# Interface mutations in a nanobody designed against ribosome-binding factor A

The target was ribosome-binding factor A from Candidatus Coatesbacteria: MTEEDALRIRKIESLIQDEVSMILETKISDEKIGMVTITRVKMTKDLKFANVYFTALGSEEERESSLKALTRASSRIQRFLGDNIRLKYTPVLRFFRDKGAESGFRVINILNDLRRKGRL

The starting nanobody, numbered sequentially along its chain, was: QVQLVESGGGLVQAGGSLRLSCTASGRTSAIQYIAWFRQAPGKERDRVSAIYWGSPKTWYHDSVKGRFTISRDNAKNTVYLQMNSLKPEDTAVYYCAAIVLYRGENPEINAYWGQGTQVTVSS

This is the structural model for those sequences.
């Protein structure tokens, strides 16, 4: 893969991240998805799939519920994506929890803050 | 970094209303959404409501739907929580949080918290 091809692919990944985020914020009304953040997108080398990584605010159970809801909605999100971008073929979307970002989130912010404020 | 300043808590009778404010400053362009949480004495912490920073889409916990309204004033970088038809069960310390994504090769999600504001609903 050339340096030019790699740069083009990273631009596509950034575009998909932005467009999927906007679609989730404006076009999808499924409350079971919850409040999610798209953290990164990774295209497969054949460009047929976009692996979309996300995290959700909440418990382990709520994060799994978001994953299931996103997976159920993936074809609908793909259709909106195809309307918004000018790629010859719209990649199939596959959703994954971003375990690295979830770990940083939990250590740094919500659990530490709530524990320190004497919630017990 | 993002700083949050909360206001609007207080004592109110059941059935009354309060409006909480959360003003963000600093690197606000990285904010994904603002969320309100609450913690009552002896109880688990709960999400209350949230609003996306760049769109009007909102989320409400079932226990507050129809009574609470979250909104945003873009010119003031301020998020409001209008709390109507308050019940004693709404008594808690309310916190706002800004959820921030730092993009890049190793993306990082952080929450920045206000100091909390007490809401007390008397029967």
């Amino acid at each position: 893969m050339t340096e030019e091809d790699a740069l083009r692919i990273r631009k596509i990944e950034s575009l998909i991240q932005d467009e999927v985020s906007m679609i989730l914020e404006t076009k999808i009304s499924d409350e079971k998805i919850g409040m999610v953040t798209i953290t990164r997108v990774k295209m497969t080398k054949d460009l047929k799939f976009a692996n979309v990584y996300f995290t959700a605010l909440g418990s382990e159970e709520e994060r799994e519920s978001s994953l299931k809801a996103l997976t159920r909605a993936s074809s609908r999100i793909q259709r909106f994506l195809g309307d918004n971008i000018r790629l010859k073929y719209t990649p199939v979307l596959r959703f994954f929890r971003d375990k690295g970002a979830e770990s940083g989130f939990r250590v740094i912010n919500i659990l530490n803050d709530l524990r320190r404020k004497g919630r017990l | 970094q993002v700083q949050l300043v909360e206001s609007g808590g207080g004592l109110v009778q059941a059935g009354g209303s309060l409006r909480l404010s959360c003003t963000a400053s600093g690197r606000t362009s990285a904010i994904q959404y603002i969320a309100w949480f609450r913690q009552a004495p002896g109880k688990e912490r709960d999400r209350v409501s949230a609003i996306y920073w760049g769109s009007p889409k909102t989320w409400y916990h079932d226990s507050v739907k129809g009574r609470f309204t979250i909104s945003r004033d873009n010119a003031k970088n301020t998020v409001y929580l209008q709390m109507n038809s308050l019940k004693p069960e709404d008594t808690a310390v309310y916190y706002c949080a800004a959820i921030v994504l730092y993009r890049g090769e190793n993306p990082e999600i952080n929450a920045y918290w206000g100091q909390g504001t007490q809401v007390t609903v008397s029967s």

Every statement about binding, like every structure, came from computation rather than measurement.

## The CDR3 and CDR2 loops

The first variant carried R103Q + P107G + A111I in CDR3. Originally, binder R103 lay against target Q17 and formed a salt bridge with D18, P107 rested on target T39 and R40, and A111 had no stable partner. Predicted binding was weaker, so the starting design remained the current lead. In a shifted pose, I111 reached target F105, but Q103 lost its hold and G107 only grazed target T39. These losses probably outweighed the gain, although the mutations were not separated.

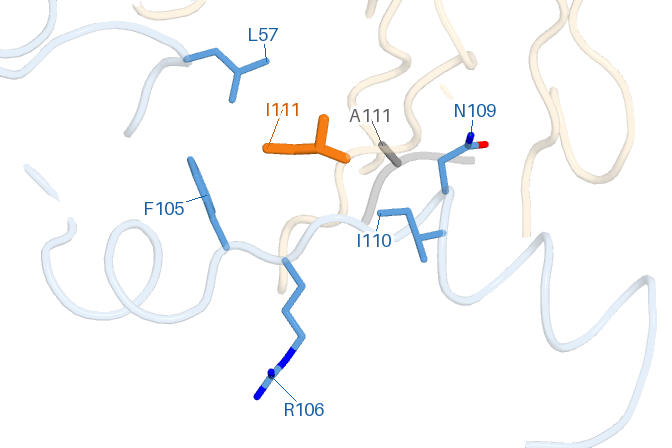
Binder mutation A111I, with the old side chain in gray, the new one in orange and target residues, including L57, F105 and N109, in blue. Here and below, any dashes link polar atoms that lie close in one sampled model; the text goes by what most predictions agree on, which may be fewer bonds.

G54R + I109V altered a CDR2 glycine that brushed target E25 and a CDR3 isoleucine that touched target T37, T55, A101 and F105. The pair was expected to help and became the current lead. R54 found no steady partner in this model and V109 retained only target T55, but binder N110 now met target I108, and binder A111 made a backbone hydrogen bond to target N112. The smaller valine may have let the end of the loop settle closer.

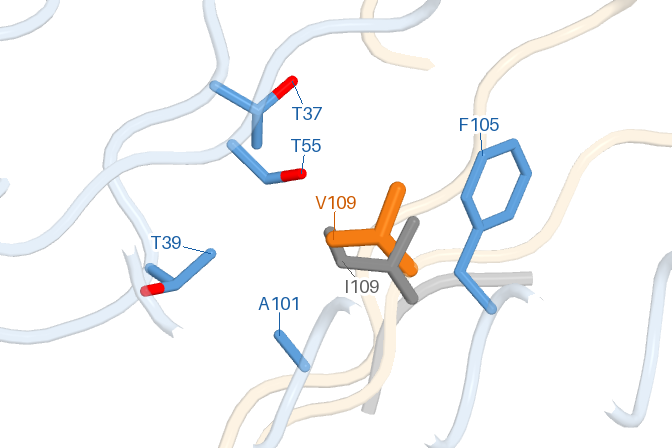
Binder I109V among target T37, T55, A101 and F105.

S55D replaced a CDR2 serine in marginal contact with target E25. It weakened predicted binding and was dropped. The aspartate touched target T26 but placed its negative charge beside E25, making repulsion the likely cause.

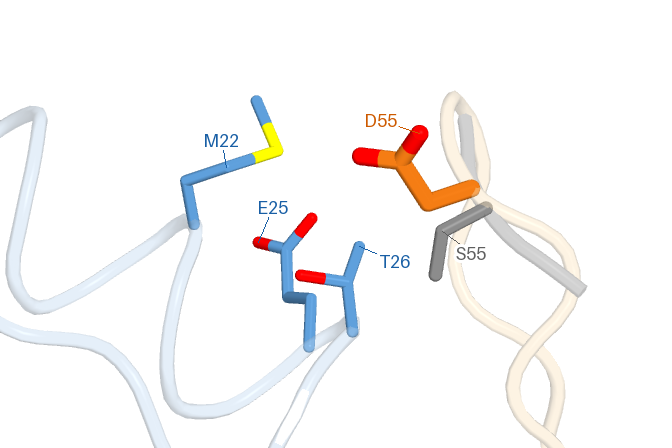
Binder S55D beside target M22, E25 and T26.

Binder I99, which lay against target L57, was mutated next, as I99Y. The variant was predicted to bind more weakly than the current lead. The tyrosine met target F105 instead, the pose moved, and binder R47 and W59 lost contact with target E62 and G34, respectively. The larger ring apparently could not fit without displacing other parts of the interface.

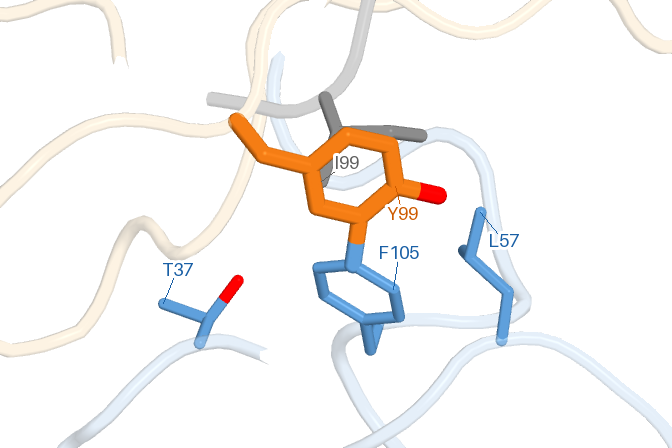
Binder I99Y with target T37, L57 and F105.

Q32L + P107N changed a CDR1 glutamine that grazed target T37 and the proline resting on target T39 and R40. The combination was expected to hurt and was set aside. L32 sat against target T37, and N107 hydrogen-bonded to the backbone of target T39, but the R40 contact vanished and binder L101 came away from T39. Proline restricts backbone motion, so its removal may have loosened CDR3.

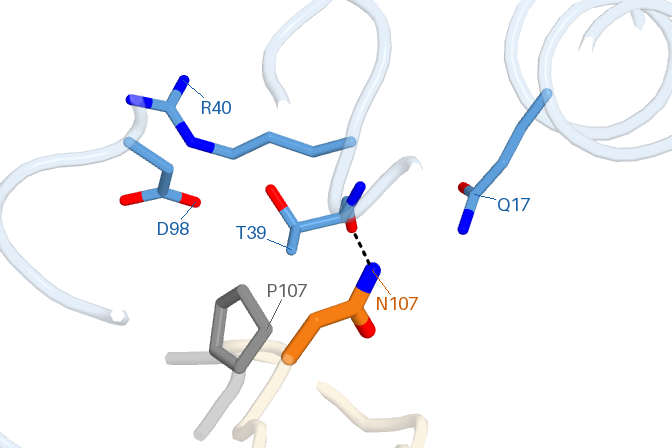
Binder P107N near target T39 and R40.

## Around target E25 and F105

S55T added a methyl group to the binder serine at the edge of target E25. Predicted binding was stronger, and the mutation joined the current lead. Threonine made fuller contact with E25, suggesting that a small, neutral, branched side chain filled the space without the charge penalty of aspartate.

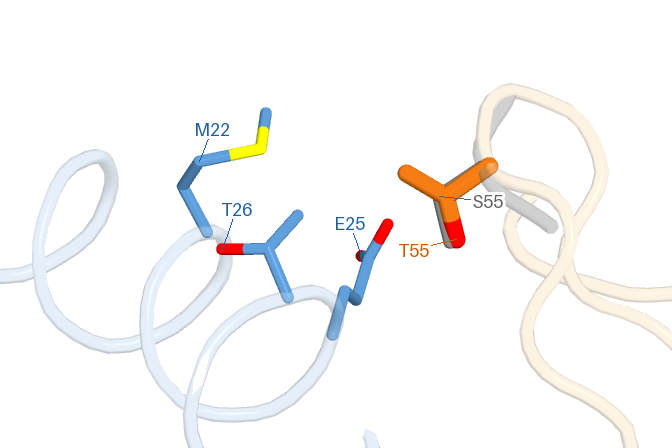
Binder S55T beside target M22, E25 and T26.

T55L + R103N replaced that threonine along with binder R103, which hydrogen-bonded to target S14 and Q17 and paired with D18. The result was much weaker predicted binding. L55 still touched target E25, whereas N103 had no lasting contact, and binder L101 and P107 both left target T39. The short, neutral asparagine probably failed to anchor CDR3, though leucine may have shared the blame.

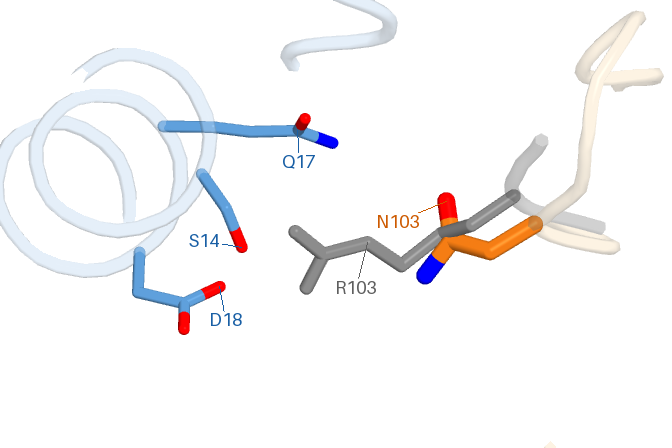
Binder R103N with target S14, Q17 and D18.

The next variant was T55R + V109W + N110M. In the current lead, binder T55 touched target E25, V109 touched target T37 and T55 and shared a backbone hydrogen bond with F105, and N110 met target I108. These mutations were expected to hurt considerably. R55 gained a salt bridge to target E25, and W109 made broad contact, its backbone bond moving to target R106, which M110 only skimmed. Binder R103 lost its bond to target S14. The contacts did not readily explain so large a decline, although crowding was possible.

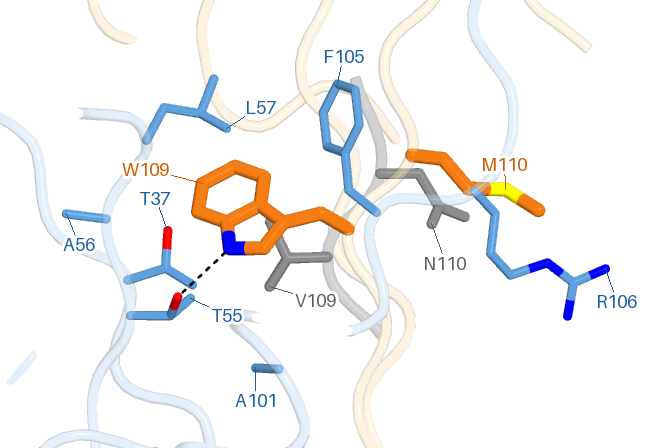
Binder V109W + N110M with target T37, T55, F105 and R106.

Y52R + T55K + V109L changed the same threonine and valine, together with binder Y52, which lay across target E25 and M35. Modelled binding was far weaker, and the current lead stood. R52 kept the tyrosine's partners and K55 bonded to the backbone of target E25, but L109 lost the backbone bond to target F105. The nanobody also shifted, taking its framework residues F37 and R47 off target L57. The longer side chains may together have unseated it.

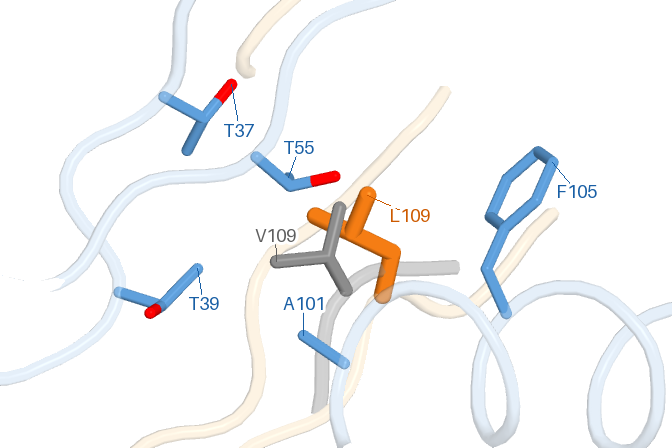
Binder V109L among target T37, T55, A101 and F105.

## The rim of the interface and the target strands

P56S + E105R + N106P involved binder residues with no steady target contact, the first in CDR2 and the others in CDR3. The variant was predicted to bind more strongly, and all three mutations were carried forward. Direct contacts did not explain this: S56 and P106 remained unengaged, and R105 sat near the like charge of target R10. An effect on loop shape or stiffness was plausible.

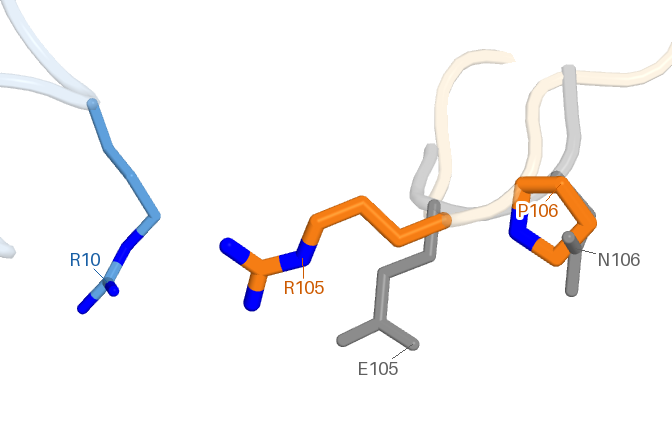
Binder E105R + N106P near target R10.

I99D + L101Y introduced polar groups where binder I99 touched target L57 and L101 touched target T37 and T39. Predicted binding was essentially unchanged, and the pair was not retained. In a shifted pose, D99 hydrogen-bonded to target T37 and T55 while staying against L57, and Y101 bonded to target Q17 and D18. Binder R103 and P107 no longer rested on target Q17 and T39, respectively, so gains and losses may have cancelled.

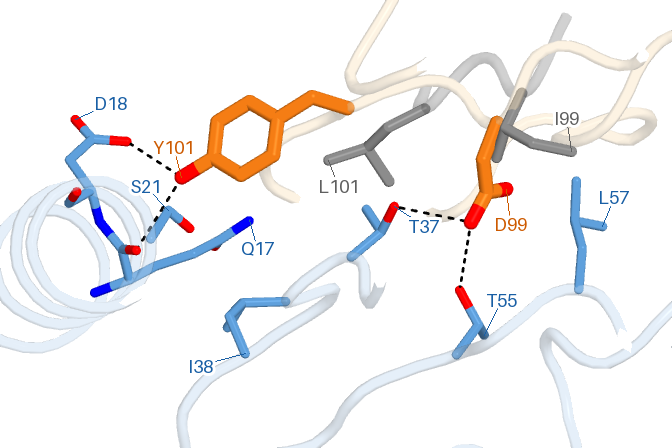
Binder I99D + L101Y with target Q17, D18, T37, T55 and L57.

N110K lengthened a binder residue that now only brushed target F105. It was expected neither to help nor to hurt, and asparagine was kept. The lysine reached target I108, a contact that seemed to contribute little.

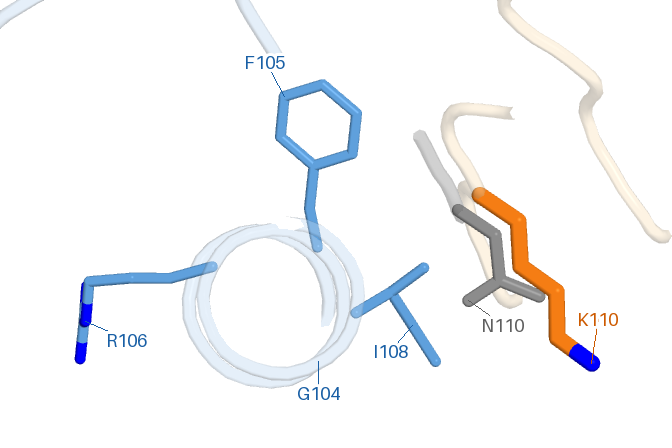
Binder N110K near target F105, R106 and I108.

A35F + I99E replaced a CDR1 alanine without a stable target partner and the isoleucine against target L57. Predicted binding fell sharply. No reliable pose emerged, so new contacts could not be assigned. Added bulk at binder position 35, or a long acidic side chain beside the target leucine, could have disrupted the fit.

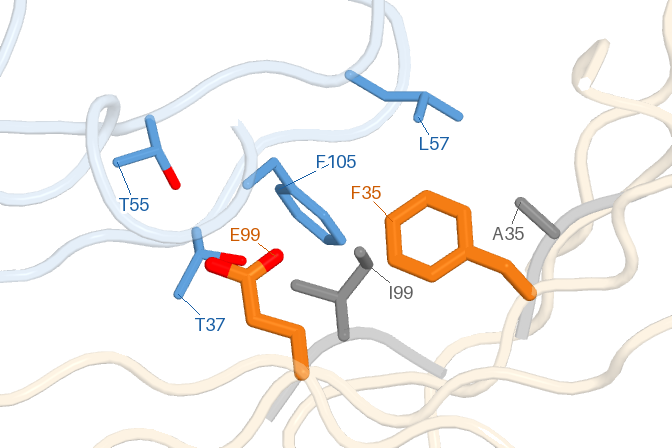
Binder A35F + I99E with target T37, T55, L57 and F105.

Q32N shortened the binder glutamine that grazed target T37. Computed binding stayed about level, leaving the current lead in place. Asparagine settled against T37 and hydrogen-bonded to it, but such a bond may merely have replaced one to water.

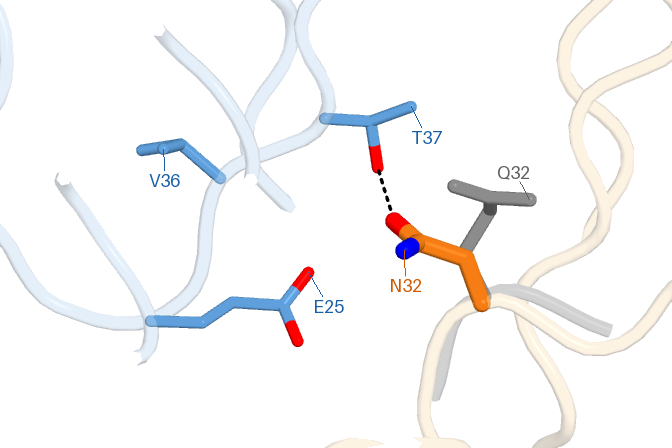
Binder Q32N near target E25, V36 and T37.

## The target surface from M22 to T39

Y33H + R54S + T55K spanned CDR1 and CDR2. In the current lead, binder Y33 lay on target M35 and bonded to its backbone, R54 now touched target M22 and formed a salt bridge with E25, and binder T55 hydrogen-bonded to the same glutamate. The variant's predicted binding was much weaker. H33 still touched target M35 but lost the bond, S54 disengaged, and K55 stretched over target M22, E25 and T26. Binder Y52 also lost its bond to the backbone of target V36. Dismantling this polar network was the likely cause.

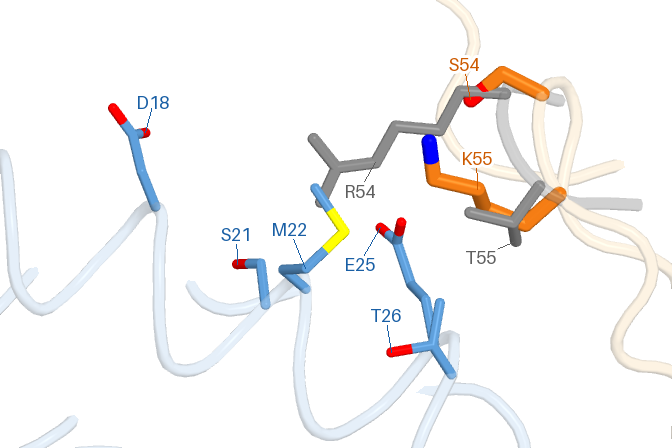
Binder R54S + T55K with target M22, E25 and T26.

T55R + K57Y + R105Y altered the threonine on target E25, a lysine that bonded to the backbone of target L24 and I28, and the arginine near target R10. Together they were expected to hurt substantially. R55 paired with target E25 while binder R54 lost that salt bridge, Y57 moved onto target M35 without the lysine's bonds, and Y105 scarcely reached target R10. Trading one salt bridge for another probably did little to offset the lost backbone bonds.

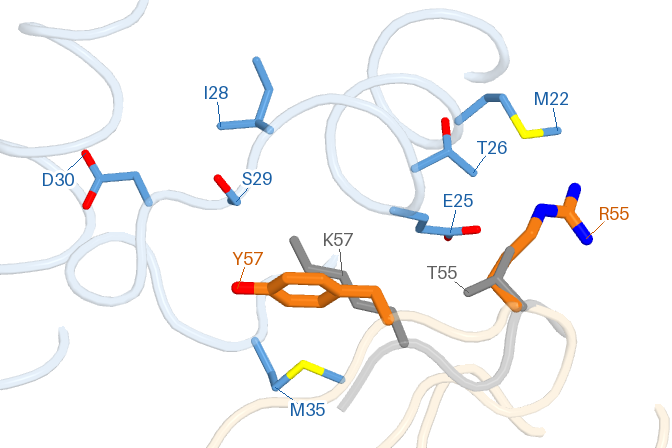
Binder T55R + K57Y with target M22, E25, I28 and M35.

In A30G + V100T + L101F, only the binder leucine had steady partners, target T37 and T39. The mutations made no appreciable difference to predicted binding and were not adopted. F101 kept the same partners, and binder A111 and W113 reached target L57, while R103 and P107 gave up contact with target Q17 and R40, respectively. Position 101 thus appeared to tolerate an aromatic ring.

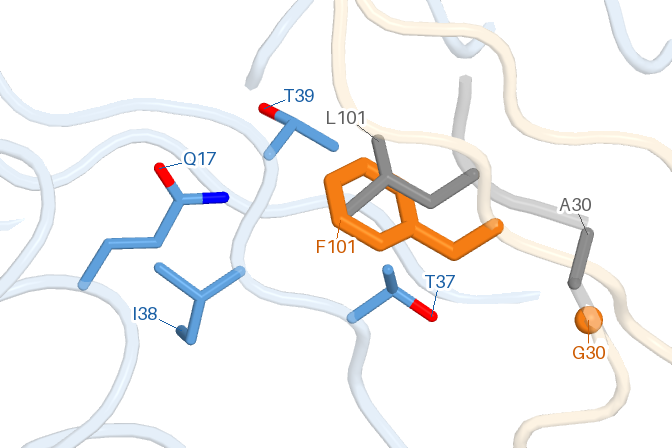
Binder A30G + L101F with target Q17, T37 and T39.

K57D reversed the charge of the binder lysine that lay against target E25 and bonded to the backbone of L24 and I28. Predicted binding was far weaker, and the complex could not be modelled with confidence. Aspartate is short, cannot donate hydrogen bonds to backbone carbonyls and would probably repel E25, all of which could explain the loss.

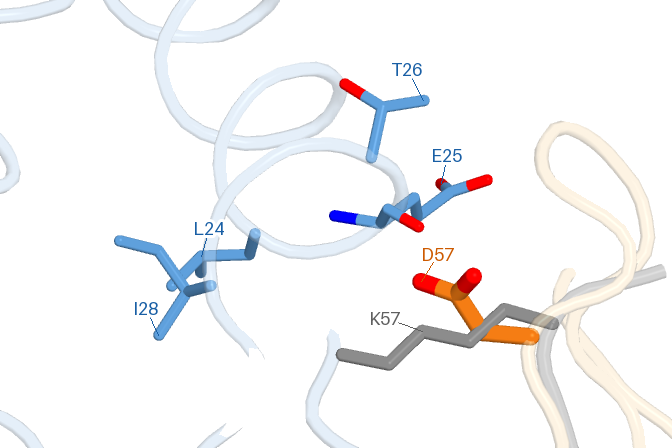
Binder K57D, overlaid on the pose of the earlier design, with target L24, E25, T26 and I28.

## The interface as a whole

The best design carried G54R + S55T + P56S + E105R + N106P + I109V. Its interface was modelled with confidence, and its predicted binding was much stronger than that of the starting nanobody.

Its sequence was: QVQLVESGGGLVQAGGSLRLSCTASGRTSAIQYIAWFRQAPGKERDRVSAIYWRTSKTWYHDSVKGRFTISRDNAKNTVYLQMNSLKPEDTAVYYCAAIVLYRGRPPEVNAYWGQGTQVTVSS

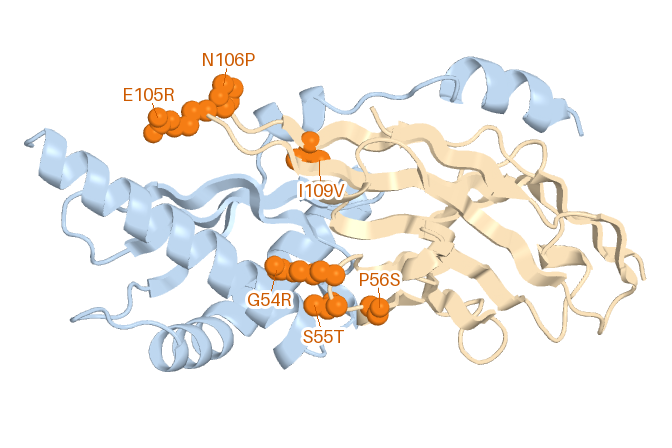
The final complex, with the target in pale blue, the binder in pale orange and side chains that differ from the start as orange spheres.

Around target E25, the predictions favored a CDR2 rich in hydrogen-bond donors. The clearest evidence, from single mutations, supported lysine at binder position 57, reaching the target backbone, and a small, neutral threonine at 55. Binder R54 supplied a salt bridge, while Y33, Y52 and W59 surrounded target M35 with aromatic rings that also bonded to the nearby backbone. Binder F37 and I99 covered the hydrophobic target L57, and framework R47 and K65 paired with target E62 and E31, although the framework was never varied.

In CDR3, the predictions favored arginine at 103 facing target D18, proline at 107 against target T39 and R40, and a compact valine at 109 beside target F105, all inferred from combined mutations. Binder positions 32, 101 and 110 tolerated some change without predicted gain. The predictions argued against aspartate at 55 or 57, tyrosine at 99 and the pair A35F + I99E. Long side chains at 55 and larger ones in place of V109 also appeared best avoided, since every combination containing them was expected to bind much more weakly, even when it added contacts.